User: What surface of the target does this binder cover?

Expert: It covers a patch of strands, with adjoining loops and helices, on UPF0235 protein DRQ37_01155 from a Gammaproteobacteria bacterium. All structures and binding effects here are computed, not measured.

User: The target sequence is MTTANWYRWDGDSLLLDVLVSPRASRNQVAGIQDGRLKLRVTGAPVEGKANAAVAAYLAKEFGVSRSHVALISGSRGRKKRLAVNTPRRLPTWLPRTN

The starting 76-residue minibinder is MPLTDKETKELAKLIIKLLEKNDYDGLEKLRPYFTPDVSERVFEYLLENASVEVRQKYYKFNAERGYYFYFFSDEQ

Structure prediction before any mutation:
Amino acid sequence: MTTANWYRWDGDSLLLDVLVSPRASRNQVAGIQDGRLKLRVTGAPVEGKANAAVAAYLAKEFGVSRSHVALISGSRGRKKRLAVNTPRRLPTWLPRTN
Amino acid sequence: MPLTDKETKELAKLIIKLLEKNDYDGLEKLRPYFTPDVSERVFEYLLENASVEVRQKYYKFNAERGYYFYFFSDEQ
């Protein structure tokens, strides 16, 4: 079975490979593109603002505070890797596995 | 400024040691070396060479301190 590796568990943390699209009218998941979770975020494409918007969105989706979301790589550019530590819920766009 | 592959490995090894010792102040001193390219290569090294416990500390440090979020000004 071939699966997209845009997410994986590493202990109690969920690692996410994302592709960020700024200047959107609202924050939303926009599907999978090039093996990455495409996230549309509001705000200008300034690295700090985009990074903050992504972290805030993911914290909300996983039911955790911002202090549980780490930007691991990709502080510049649209391809980013994040970790969500000890998520309290899983959003519907995350595939379920047994 | 970009580090060589050797320098990046040495930085990653140092990060692992600092995490094992819970020396987060030491980690903060490494902040100037973390360009976007270096941060990705360091993480790849940690995936291959660090324990899950060390990687969990790394994720926590980055989340709580915003280390990589705030390396560059959001006003640029």

The first mutant of the binder is Y59F/E75A/Q76E. Y59, in helix 4, hydrogen-bonds to target D10 and packs against D10, S13, L15, I72 and A83; the two tail residues make no lasting contact. Is this harmful or helpful?

Expert: Very harmful, the predictions say. No reliable binding mode emerges. Losing the tyrosine hydroxyl is a plausible cause, though the tail changes too.

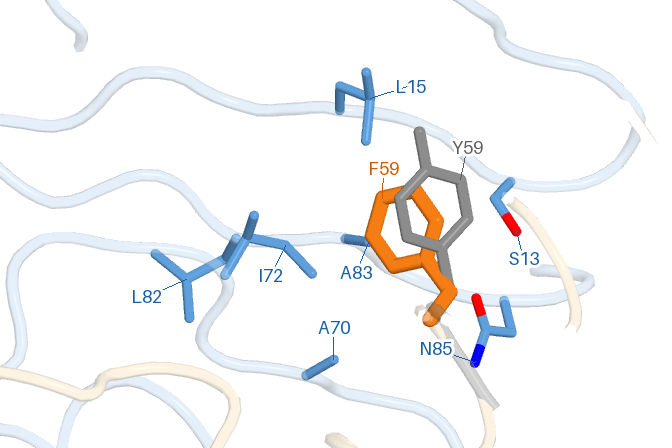
Y59F overlaid on the parent's pose near target S13, L15 and I72, with the old side chain gray, the new one orange and target residues blue. These views use one predicted model apiece and draw its polar contacts as dashes; only those that persist from model to model count as bonds in the text.

User: In helix 3, E40 rests on target S73, while E64 in helix 4 grazes target S67 and E75 is free. Does E40L/E64D/E75L impair binding?

Expert: Yes, predicted binding is badly impaired. The complex cannot be modelled with confidence, so no one substitution can be blamed.

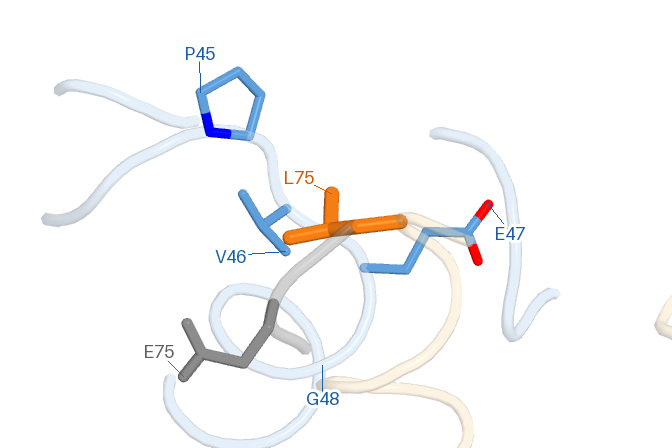
E75L overlaid on the parent's pose near target P45, V46, E47 and G48.

User: P36 lies against target R76, N62 brushes target A70, L71 and I72, and Y59 sits as before. Does P36Y/Y59D/N62W retain less affinity than the parent?

Expert: Yes, far less is predicted. The placement becomes uncertain. A small, charged aspartate would replace the ring's packing poorly and might repel target D10, but the two added aromatics could also contribute.

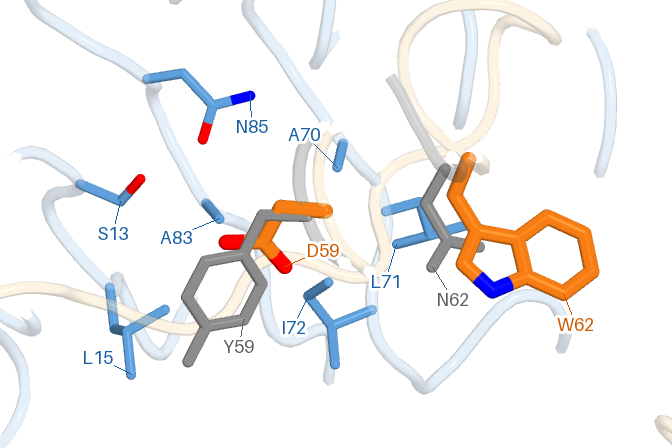
Y59D/N62W overlaid on the parent's pose near target L15, A70 and I72.

User: M1 makes no lasting contact, S39 skims target I72, and Y70, in helix 5, skims target R66. Is M1S/S39A/Y70Q harmful or helpful?

Expert: Helpful, by the predictions, and it becomes the parent. Q70 hydrogen-bonds to the backbone of target I72, S1 stays free, and A39 still skims I72. The new bond may outweigh binder D74 approaching the like-charged target E47, but no substitution is isolated.

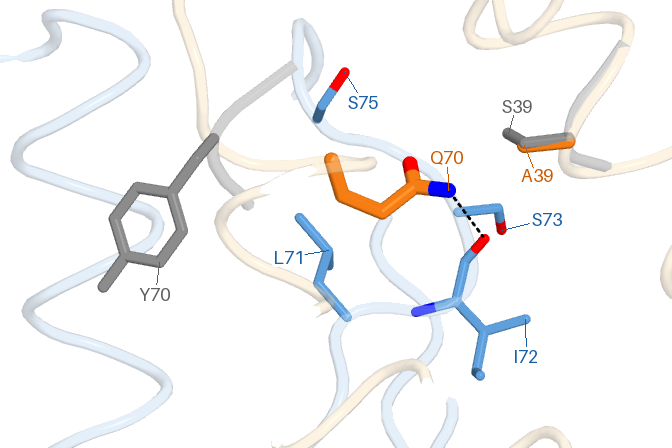
Y70Q/S39A near target L71, I72, S73 and S75, with the old binder overlaid on the new pose.

User: N62 now lightly touches target A70 and L71. Does N62F impair binding?

Expert: Yes, severely in the model. F62 only grazes target A70. Binder F69 and F72 gain packing on target A52 and S75, but Y59 loses a backbone hydrogen bond it makes to target N85 in the parent. The rigid ring may fit poorly.

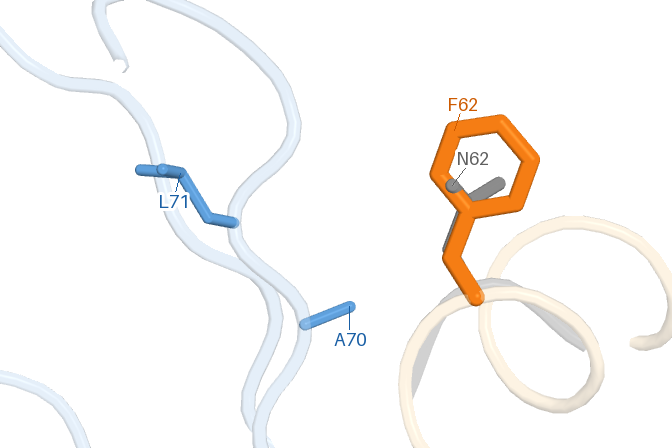
N62F beside target A70 and L71.

User: V52 just reaches target D10 and G11. Does V52K retain less affinity?

Expert: Yes, it is predicted to retain less. The lysine stays marginal, forming no salt bridge with D10, and binder Q56 stops packing on target G11. A nearby opposite charge seems insufficient.

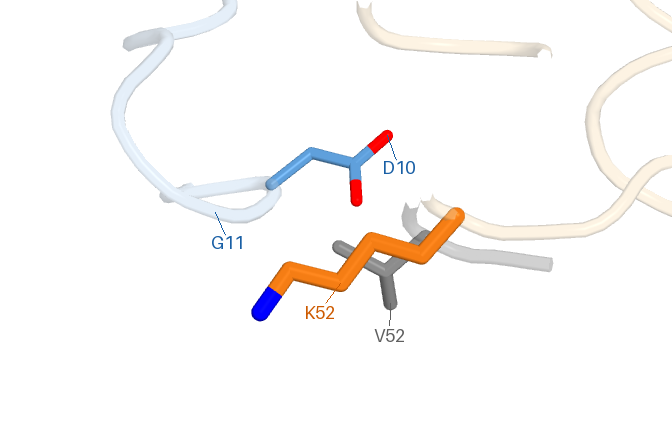
V52K beside target D10 and G11.

User: Y58 makes only glancing contact with target I72. Is Y58M harmful or helpful?

Expert: Very harmful, as computed. M58 loses that contact and the binder shifts. E40 and N62 gain contacts with target G74 and A70, but F43 leaves target L15 and R81. The tyrosine may help position its neighbours.

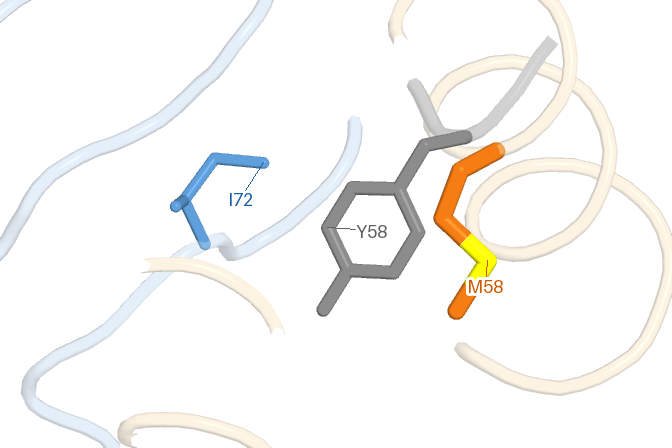
Y58M beside target I72.

User: Y67, in helix 5, hydrogen-bonds to target R66. Does Y67F impair binding?

Expert: No, predicted binding is essentially intact, and the parent stays. F67 has no stable contact, while binder Y68 picks up target S75. The hydroxyl's bond looks dispensable.

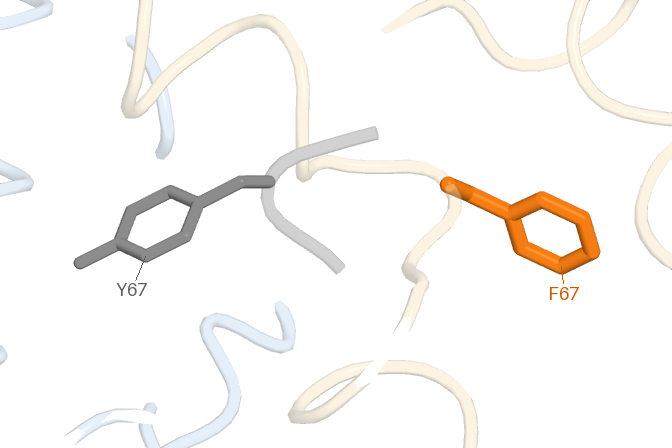
Y67F, with the old binder overlaid on the new pose.

User: E64 sits at the edge of target S67. Does E64N retain less affinity?

Expert: Yes, less in the model. N64 grazes S67 just as lightly, but binder R55 ends up near target R8. Repulsion between those arginines may contribute.

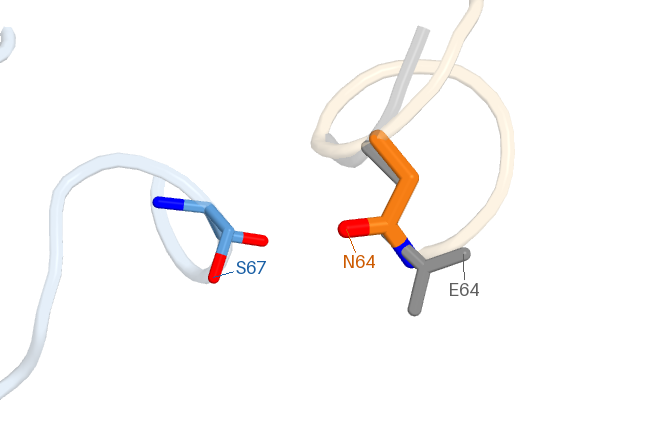
E64N beside target S67.

User: F71 packs against target L71. Is F71G harmful or helpful?

Expert: Neither, apparently: predicted binding hardly moves. Glycine gives up the contact, which suggests the ring adds little.

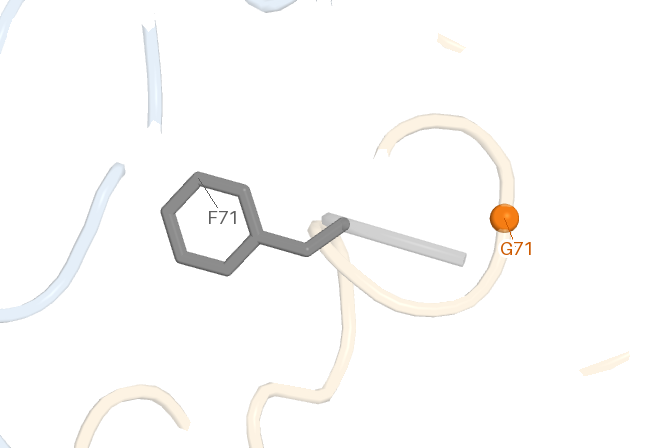
F71G, with the old binder overlaid on the new pose.

User: Does F71S, replacing that same ring on target L71, impair binding?

Expert: No, computed binding is about level. Serine also makes no lasting contact, supporting the same inference. Neither substitution is kept.

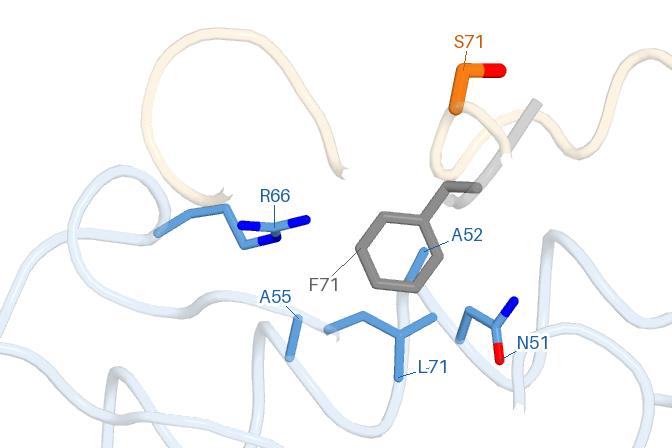
F71S near target N51, A52, R66 and L71.

User: Back to N62, on the fringe of target A70 and L71. Does N62L retain less affinity?

Expert: No, it is predicted to hold more, and becomes the parent. The binder shifts and L62 packs against target I72. Binder F72 gains target S75, and D74 leaves target E47. Leucine probably supplies a hydrophobic fit to I72 that asparagine and the larger phenylalanine miss.

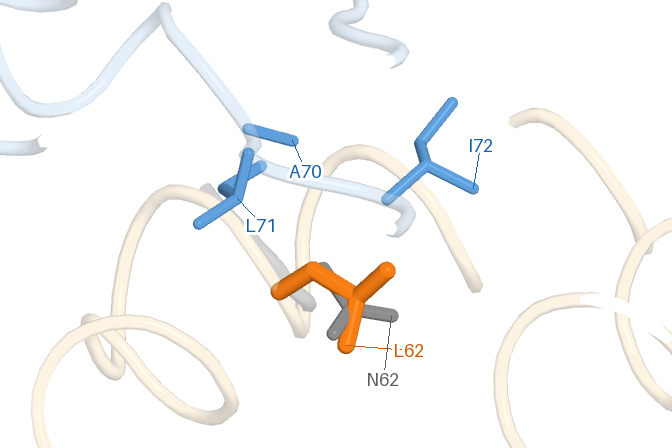
N62L beside target A70, L71 and I72.

User: Now F72 leans on target S75, while Y58 and D74 lack stable contacts. Is Y58L/F72N/D74Y harmful or helpful?

Expert: Harmful, according to the predictions. The binder moves, and none of the new residues engages the target. Losing F72's packing or Y58's possible supporting role could explain it.

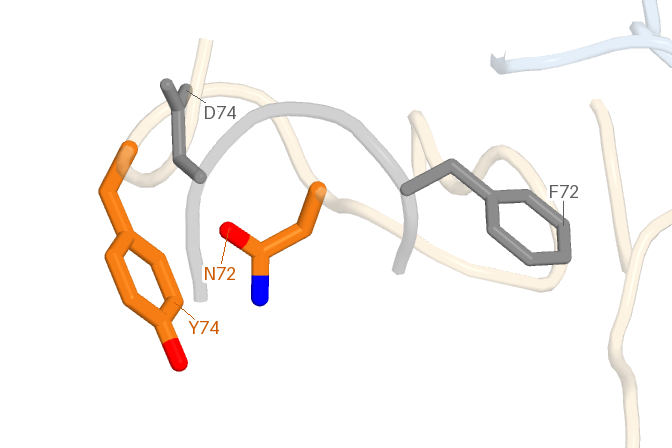
F72N/D74Y, with the old binder overlaid on the new pose.

User: A63, in helix 4, nestles against target H68, V69 and A70. Does A63V impair binding?

Expert: Yes, predicted binding falls sharply. V63 touches target S67 and A70 instead, Y59 loses its backbone bond to target N85, and F72 leaves target S75. The branched side chain probably prevents close seating of the helix.

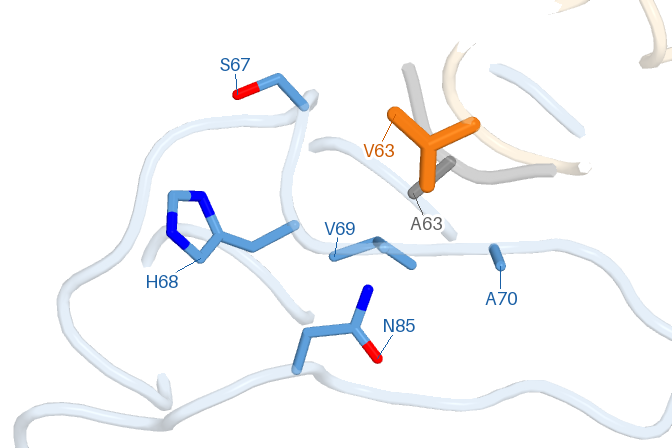
A63V near target S67, H68, V69, A70 and N85.

User: Q56 hydrogen-bonds to target S13 and the D10 backbone, Y59 spans target D10, L15 and I72, and Y68 rests on target L71. Does Q56L/Y59R/Y68F retain less affinity?

Expert: Yes, much less is expected. No dependable arrangement is found. Leucine cannot make Q56's side-chain hydrogen bonds and arginine lacks Y59's ring, but their effects cannot be separated from Y68F.

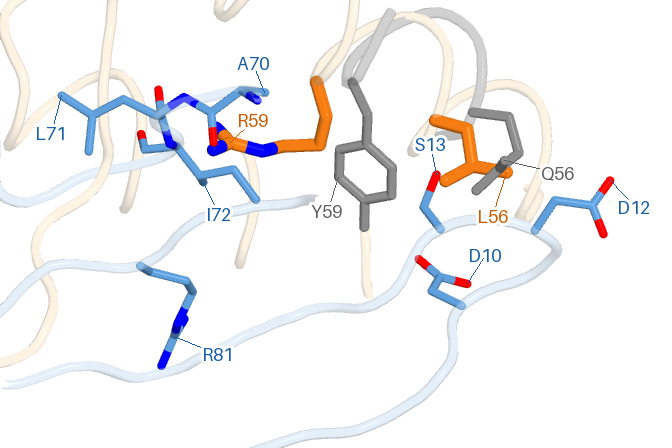
Y59R/Q56L overlaid on the parent's pose near target D10, S13 and I72.

User: E40 contacts target S73, E44 is free, and A63 lies on target H68, V69 and A70. Is E40D/E44D/A63S harmful or helpful?

Expert: Neither, as modelled, so the parent stays. Both aspartates form salt bridges with target R81, and D40 hydrogen-bonds to S73. S63 keeps alanine's packing and hydrogen-bonds to target N85 and the S67 backbone. The cost of stripping water from these polar groups may cancel the gains.

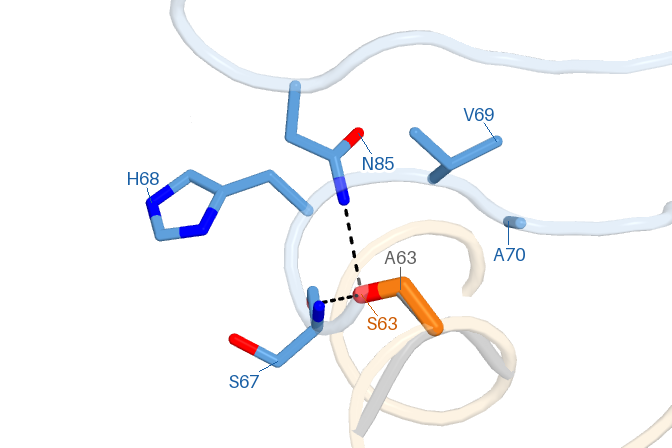
A63S near target S67, H68, V69, A70 and N85.

User: Y59 bonds to target D10 and N85 and packs on D10, S13, L15, I72 and A83. Does Y59W impair binding?

Expert: Yes, the predicted loss is large. Tryptophan keeps both hydrogen bonds and the hydrophobic partners, but no longer packs on D10 or S13. The site seems to need tyrosine's particular shape.

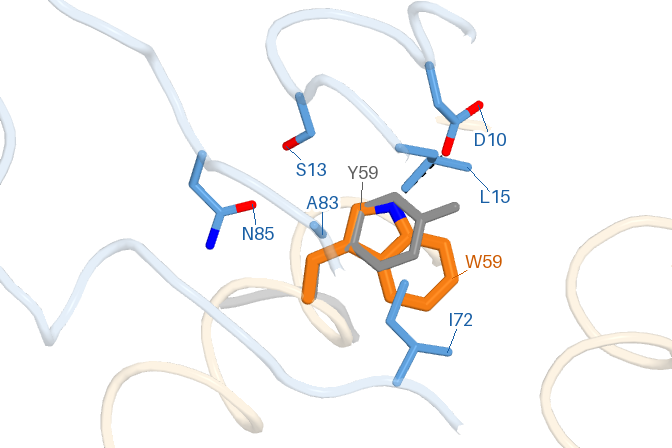
Y59W near target D10, S13, L15, I72, A83 and N85.

User: E40 meets target S73, A63 meets target H68, V69 and A70, and E64 grazes target S67. Does E40I/A63Y/E64S retain less affinity?

Expert: Yes, far less by prediction. The model settles on no convincing complex. Given the valine result, crowding at position 63 is a likely contributor.

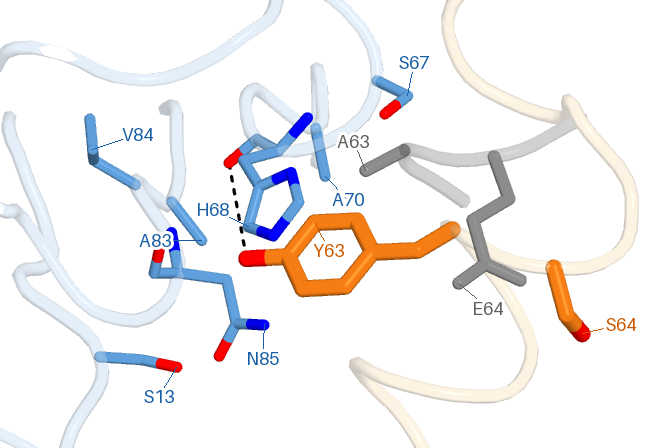
A63Y/E64S near target S67, H68, A70 and N85.

User: E40 lies on target S73, R55 forms a salt bridge with target D10, and F69 packs on target A52. Is E40Y/R55H/F69M harmful or helpful?

Expert: Very harmful, in the computation. The binder finds no well-defined position. Histidine, shorter and mostly neutral, probably cannot keep the salt bridge, though any of the three may matter.

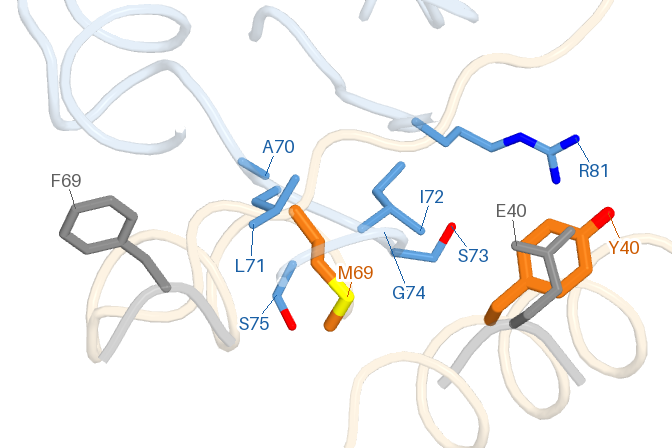
E40Y/F69M overlaid on the parent's pose near target L71, S73 and R81.

User: Which design is best overall, and what does this target want?

Expert: The best carries M1S/S39A/N62L/Y70Q. It is predicted to bind far better than the start, with a confidently modelled interface.

Its sequence is SPLTDKETKELAKLIIKLLEKNDYDGLEKLRPYFTPDVAERVFEYLLENASVEVRQKYYKFLAERGYYFQFFSDEQ

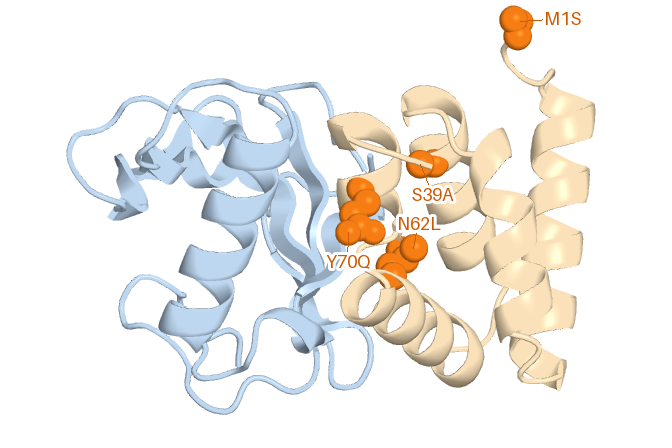
The final complex, with the target pale blue, the binder pale orange and the side chains changed from the start as orange spheres.

The predictions favor a closely seated helix 4: tyrosine at 59 bridging target D10 and the hydrophobic L15, I72 and A83, leucine at 62 against target I72, and alanine, or perhaps serine, at 63. Binder R55 and Q56 supply polar partners for target D10 and S13, though neither is tested alone.

Around that core, binder F43 covers target L15, I72 and R81, and Y68, F69 and F72 add aromatic packing. The predictions also favor keeping Q70 with its companion substitutions, along with V52, Y58 and E64. Position 40 may prefer an acid, though it only changes in combination. Binder Y67's hydroxyl and F71's ring appear optional.

They disfavor replacing Y59, aromatics at 62 and bulky or branched residues at 63. Extra polar contacts alone do not ensure better predicted binding.